A patch of β-strand, edged by arginine-bearing loops and a stretch of helix, formed the surface covered on our target, the bacterial large ribosomal subunit protein uL18. Against it lay a helical minibinder of 89 residues. All structures and binding effects here were computed, and none was tested by experiment.

The target: MNTKNLLNKKRISRKKRTRAKISGSSERPRLSIFRSTRFLYAQLIDDTRHKTLASATTRSLNVEEKKKKKTEQAKILGVVIAKKAVELGIKKIIIDRGSYRYHGRVKALTEGVRSEGLSI

The starting binder: KKRIIRMLEINLKKIRRAIRLLRKKKLSPPEKERLEFLEDMERELEEAIRNLKKSKEPMSKKEERKSLRMIRDSDYIAKSSIKLALASQ

A model of the two together, with the target as the first chain:
């Protein structure tokens, strides 16, 4: 109980701080990232309209891409979602890591986004 | 161990609620991808719970860290998805 309560406090504080400062728009949407053991899911959100403008997931990668390391798959995902952003005319995004650390798959995804010329 | 299983079960219920709410509405393609991701997360939580209940041994530190990450991540994913489903009606 005590250890769990402390962990919840730390997580809630980080999450609240991030969400309070990040709100996406159609011109600068929020890139939200969901992570599971197997997959990543990335989405571009316009918070002013409660709309998801685009999404991509490593679940949908082809067979050869799925054979790669998970960090390489994450980088590919960053490229995919960034290309969808460009197709929508989006030049700048806000990355919302939520409570995730900038490491591993999250870092690789961000690198993929930047490689496509989007301003973060 | 029992507390970690309980926390995973709570979040499984939240994930299932998010899935039910999304299934009630007409989904855009990004929302369909979110639903598929939630269904995968549901299966991961179910497997994690099943494996922890099957073992009689105390949890290793590695298992505990993995479980706590899963609890944190699933809570975030479930809350975001419930909020989306309710806002879009």
């Amino acid at each position: 109980m005590n250890t769990k309560n402390l962990l919840n406090k730390k997580r809630i504080s980080r999450k609240k701080r991030t969400r309070a400062k990040i709100s996406g728009s159609s011109e600068r949407p929020r890139l939200s990232i969901f992570r599971s053991t197997r997959f990543l899911y990335a989405q571009l959100i316009d918070d002013t309209r409660h709309k998801t403008l685009a999404s991509a997931t490593t679940r949908s990668l082809n067979v050869e891409e799925k054979k790669k390391k998970k960090t390489e798959q994450a980088k590919i995902l960053g490229v995919v979602i960034a290309k969808k952003a460009v197709e929508l005319g989006i030049k700048k995004i806000i990355i919302d890591r939520g409570s995730y650390r900038y490491h591993g798959r999250v870092k690789a995804l961000t690198e993929g986004v930047r490689s496509e010329g989007l301003s973060i | 161990k029992k507390r970690i299983i309980r926390m995973l079960e709570i979040n499984l219920k939240k994930i299932r609620r998010a899935i039910r709410l999304l299934r009630k509405k007409k989904l855009s393609p990004p929302e369909k991808e979110r639903l598929e991701f939630l269904e995968d997360m549901e299966r991961e939580l179910e497997e994690a719970i099943r494996n922890l209940k099957k073992s009689k041994e105390p949890m290793s530190k590695k298992e505990e860290r993995k479980s706590l990450r899963m609890i944190r991540d699933s809570d975030y994913i479930a809350k975001s998805s419930i909020k989306l489903a309710l806002a879009s009606q």

The binder's second helix ran across target F39 and Y41, its third reached target H50 and Y100, and both met target F34. Each variant carried substitutions in the best binder so far, which I'll call the reference.

## Variant 1

We began with E to A at position 33, E to D at 36 and K to T at 66. This variant was predicted to bind far less avidly than the reference. Alanine lost the hydrogen bond to target S55, and aspartate, probably too short, lost the salt bridge to target R59. Position 66 had hardly been involved.

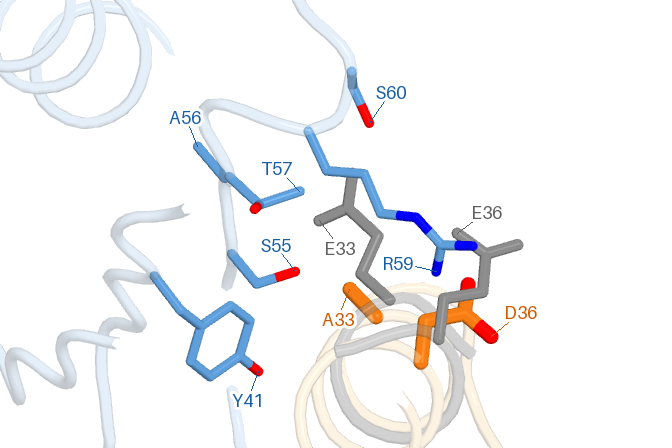
E to A at 33 and E to D at 36 (old gray, new orange) near target Y41, S55 and R59 (blue). Only one of the repeated predictions is pictured each time, with dashes for its possible hydrogen bonds; the text goes by what most predictions agree on, which may be fewer bonds.

## Variant 2

With E to G at position 33, E to N at 47 and Y to E at 76, what we got was a decline in predicted binding. Glycine gave up the hydrogen bond to target S55. Binder E76 still met target F34, though without a ring, and hydrogen-bonded to target S99 instead of S32. Position 47 made no lasting contact.

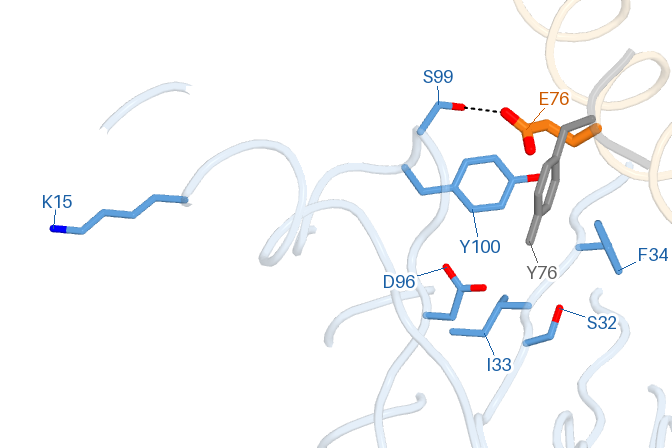
Y to E at 76 near target S32, F34 and S99.

## Variant 3

When E to K at position 33, I to K at 77 and K to R at 79 were made, modeled recognition deteriorated sharply. Binder E33 and I77 had rested on target Y41 and F34, and the variant could not be placed reliably. Extra positive charge plausibly suited this arginine-rimmed surface poorly.

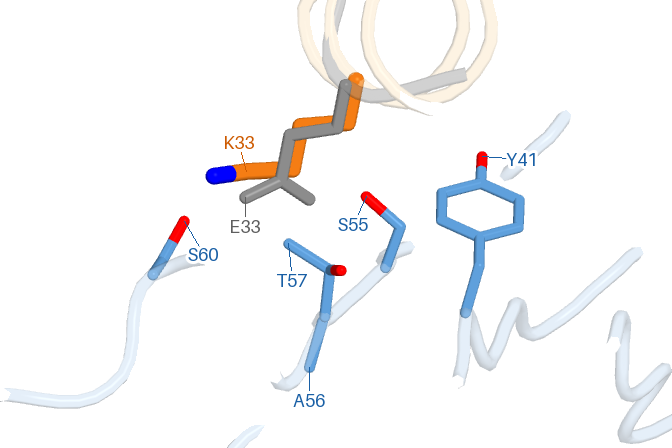
E to K at 33, laid onto the reference pose, near target Y41 and S55.

## Variant 4

Introduced together, E to K at position 44, R to W at 69 and D to V at 73 gave a severely compromised computed affinity. Binder E44 had hydrogen-bonded to target T37, and binder D73 had paired with target R35. No dependable pose emerged, so the cost of removing those acids was only an inference.

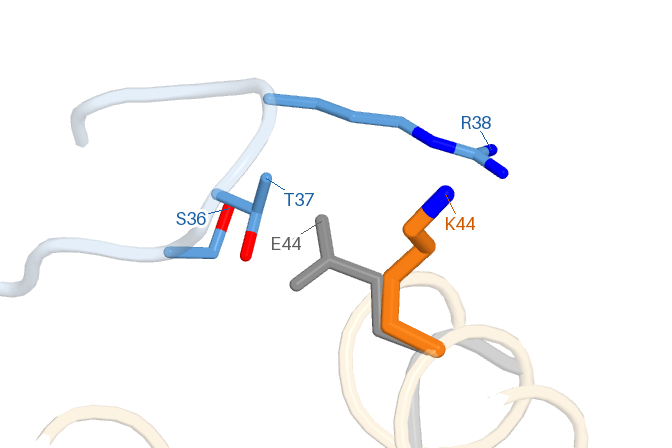
E to K at 44, laid onto the reference pose, near target S36, T37 and R38.

## Variant 5

With E to P at position 36, F to K at 37 and D to Y at 40, the modeled variant seemed to bind far less strongly. Both acids had paired with target R59, and binder F37 had nestled among target F34, F39 and Y41. The new pose was uncertain, but proline tends to break helices, and lysine is costly to bury.

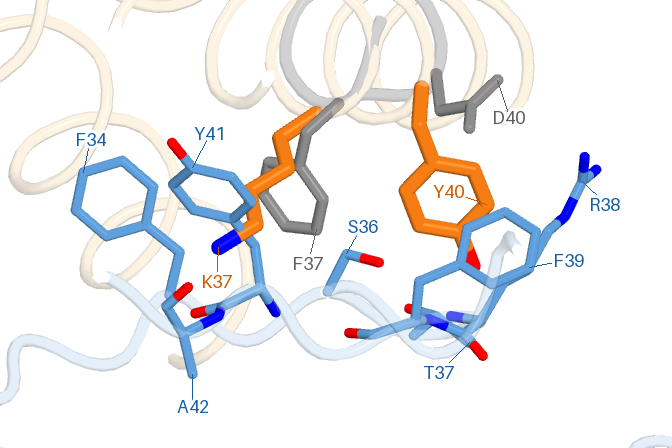
F to K at 37 and D to Y at 40, laid onto the reference pose, near target F34, F39 and Y41.

## Variant 6

For E to L at position 47, R to N at 72 and D to N at 73, the binding prediction was a large loss. Target R35 lost both a repelling neighbor, binder R72, and its salt-bridge partner, binder D73. The new N73 hydrogen-bonded to target Y100, but the binder shifted and its D40 parted from target R59. Relieving the repulsion apparently could not compensate.

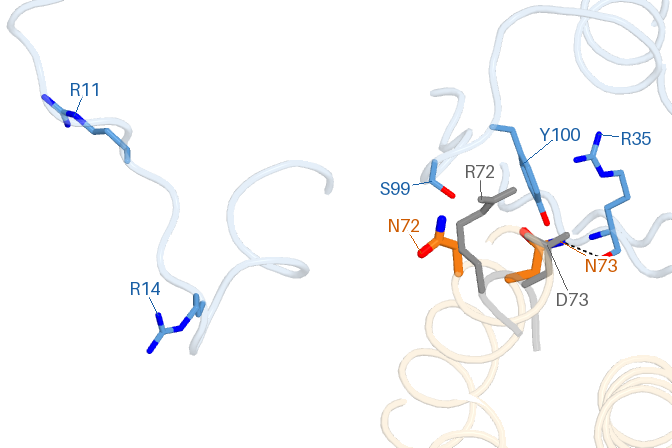
R to N at 72 and D to N at 73 near target R35, S99 and Y100.

## Variant 7

The variant with R to P at position 34, F to L at 37 and I to V at 77 was expected to bind far less avidly. Proline lost the hydrogen bond to target Q43 and may have strained the helix. Leucine kept target F34 and Y41 but missed the loop between them. Valine still met target F34, although the pose moved.

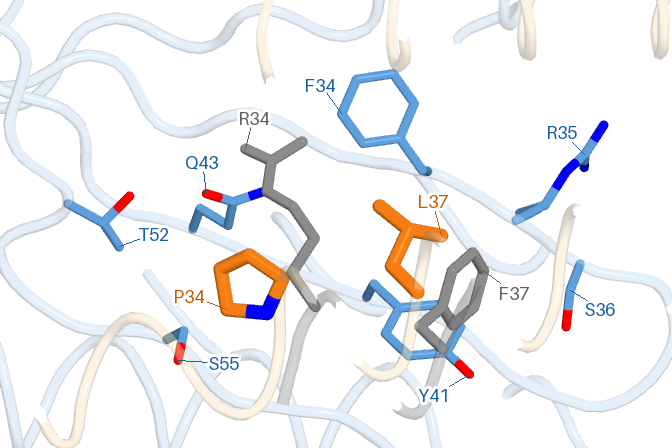
R to P at 34 and F to L at 37 near target F34, Y41 and Q43.

## Variant 8

From R to F at position 3, D to M at 40 and I to Q at 77, we got a steep decline in predicted binding. No trustworthy pose remained. Methionine could not replace the salt bridge to target R59, and polar glutamine was presumably a poorer partner for target F34. Position 3 had lain outside the interface.

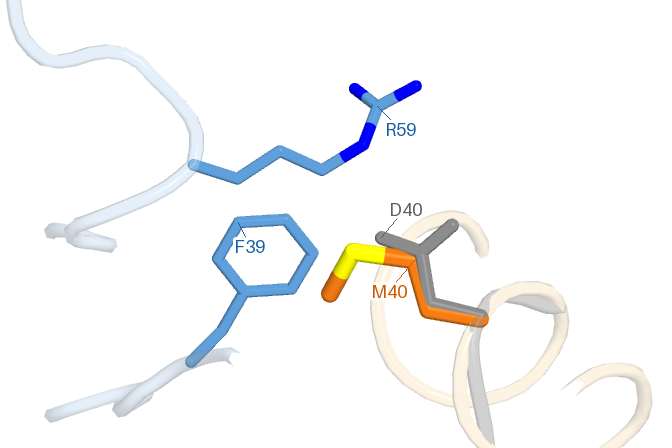
D to M at 40, laid onto the reference pose, near target F39 and R59.

## Variant 9

Once M to Q at position 7, R to G at 34 and S to F at 81 were made, modeled recognition improved. Serine had only grazed target F34, whereas phenylalanine settled against both target F34 and Y41. Glycine surrendered the hydrogen bond to target Q43 but may have made room for that ring. Binder P30 gained a backbone hydrogen bond to target S55, while position 7 stayed clear. No substitution could be credited alone, and all three entered the new reference.

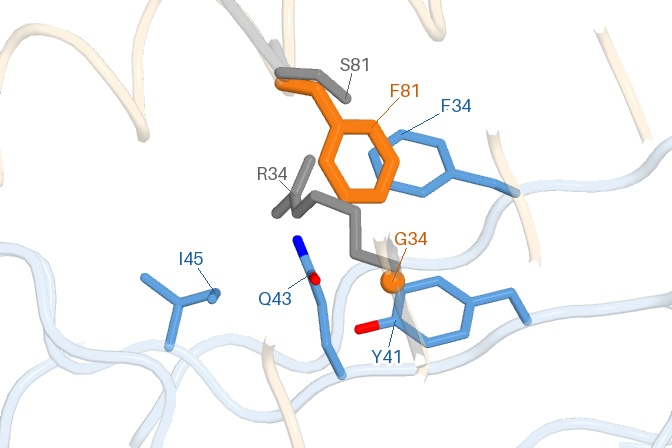
R to G at 34 and S to F at 81 near target F34, Y41 and Q43.

## Variant 10

Introduced next, E to T at position 33, A to L at 87 and S to T at 88 left computed affinity roughly conserved. Threonine at 33 kept contact with target Y41 and T57 without the hydrogen bond to S55, and binder L87 and T88 leaned on target H50. That bond was perhaps dispensable, or its loss was offset. The reference stayed unchanged.

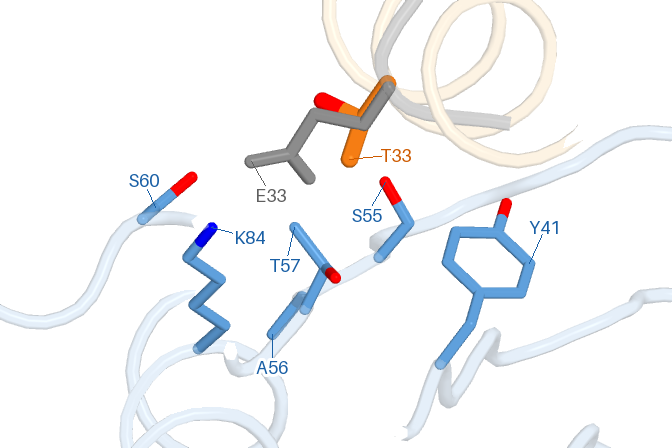
E to T at 33 near target Y41, S55 and T57.

## Variant 11

With F to I at position 37, K to Y at 66 and Y to L at 76, binding seemed far weaker in the model. Isoleucine retained only target Y41, and leucine kept target F34 but lost G98 and Y100. A new hydrogen bond from binder Y66 to target T37 apparently could not make up for the lost aromatic packing.

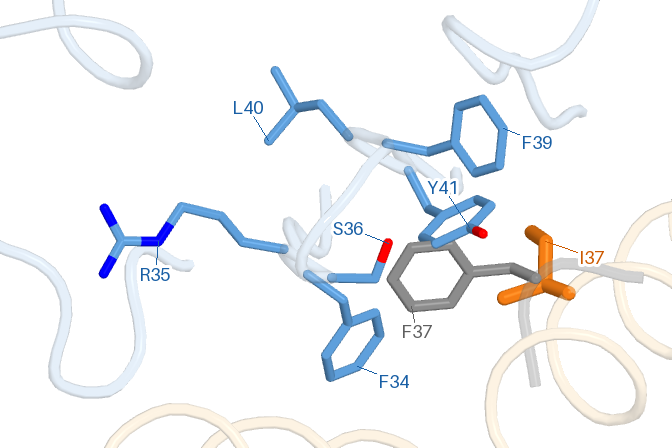
F to I at 37 near target F34, F39 and Y41.

## Variant 12

The prediction for E to G at position 33, E to T at 36 and F to V at 37 was a heavy loss of binding. Glycine shed its packing, threonine touched target R59 without a charge to pair with it, and valine fell short of the target loop that phenylalanine had reached.

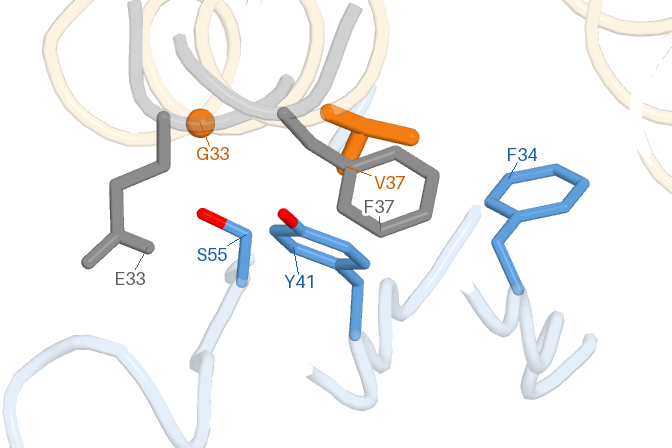
E to G at 33 and F to V at 37 near target F34, Y41 and S55, with the old binder laid onto the new pose.

## Variant 13

The variant with E to W at position 33, F to Y at 37 and D to L at 40 was predicted to bind far less avidly. Tryptophan lay along target S55 to T57, and tyrosine hydrogen-bonded to the backbone of target R35 but left F39. Both salt bridges to target R59 vanished and binder E44 lost part of its hold on target T37, which probably outweighed the new contacts.

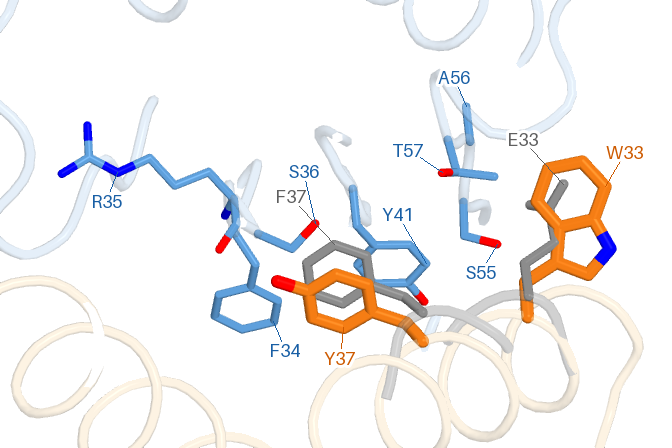
E to W at 33 and F to Y at 37 near target R35, Y41 and T57.

## Variant 14

With R to M at position 3, E to L at 33 and S to G at 80, what we got was improved predicted binding. Local contacts did not explain it: positions 33 and 80 now only brushed the target, and position 3 remained apart. Elsewhere, binder D40 switched from target R59 to R38, and binder Y76 gained a hydrogen bond to the backbone of target G98. This variant became the reference.

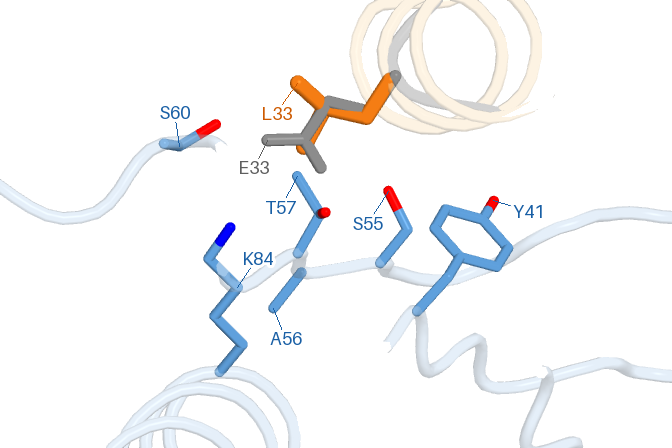
E to L at 33 near target Y41, S55 and T57.

## Variant 15

When F to L at position 37, D to G at 73 and G to I at 80 were made, modeled recognition deteriorated greatly. Leucine again missed the target loop, glycine abolished the salt bridge to target R35, and isoleucine added only glancing contacts. The binder shifted, perhaps because two anchors had loosened together.

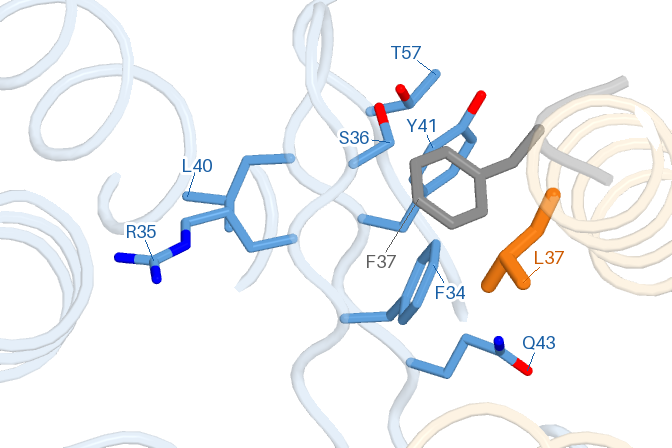
F to L at 37 near target F34, S36 and Y41.

## Variant 16

Introduced together, E to D at position 31, E to D at 44 and D to H at 73 compromised the expected affinity. Binder D31 gained a hydrogen bond to target T52. The shorter D44 held target T37 but lost S36 and R38, and histidine traded the salt bridge with target R35 for contact with Y100. Both reach and charge appeared to matter.

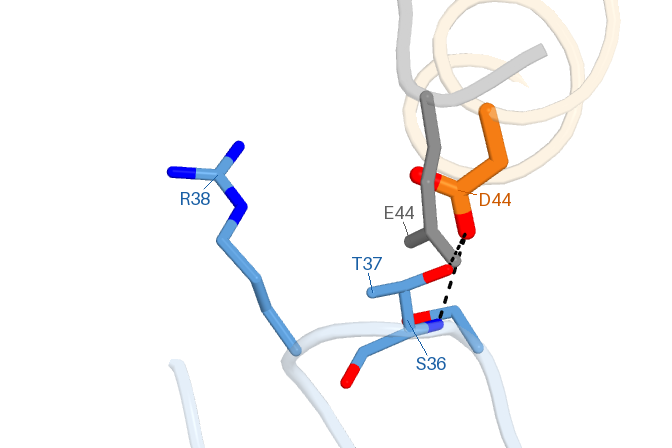
E to D at 44 near target S36, T37 and R38.

## Variant 17

With D to E at position 40, E to Y at 47 and F to L at 81, the modeled variant seemed to bind less strongly than the reference. Glutamate preserved the contacts with target R38 and F39. The likelier costs were tyrosine dropping a salt bridge to target R38 and leucine no longer reaching target Y41.

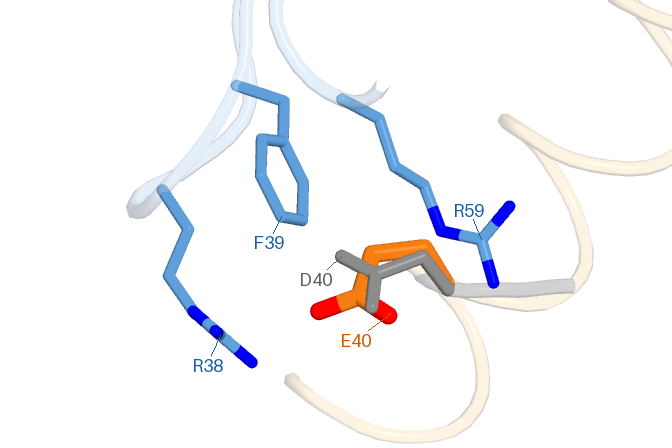
D to E at 40 near target R38, F39 and R59.

## The design and its lessons

The best design was variant 14, predicted to bind far better than the start: KKMIIRQLEINLKKIRRAIRLLRKKKLSPPEKLGLEFLEDMERELEEAIRNLKKSKEPMSKKEERKSLRMIRDSDYIAKGFIKLALASQ

It carried M to Q at position 7, R to G at 34 and S to F at 81, followed by R to M at 3, E to L at 33 and S to G at 80.

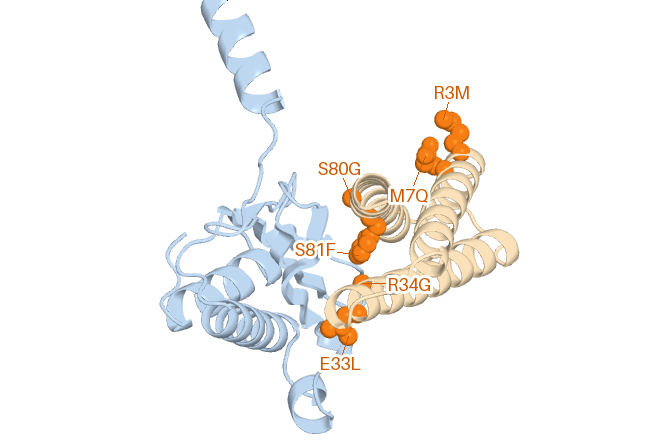
The final complex, with the target pale blue, the binder pale orange and side chains that differ from the start as orange spheres.

So what did this target want? Because substitutions came in groups, each position's role remained an inference. The predictions favored aromatic rings at the center: binder F37 and F81 against target F34 and Y41, and binder Y76 spanning target F34 and Y100. Nonpolar binder residues P30, I77 and L84 extended that packing.

Around the rim, they favored acids: binder E36 for target R59, binder D73 for target R35, and binder D40, E44 and E47 for target R38, with E44 long enough to bond to target S36 and T37 too. Binder position 33 tolerated threonine or leucine, and 34 and 80 accepted glycine. The predictions argued against proline within the second helix, lysine at the interface, removing the acids that faced target arginines, and replacing binder F37, even with tyrosine.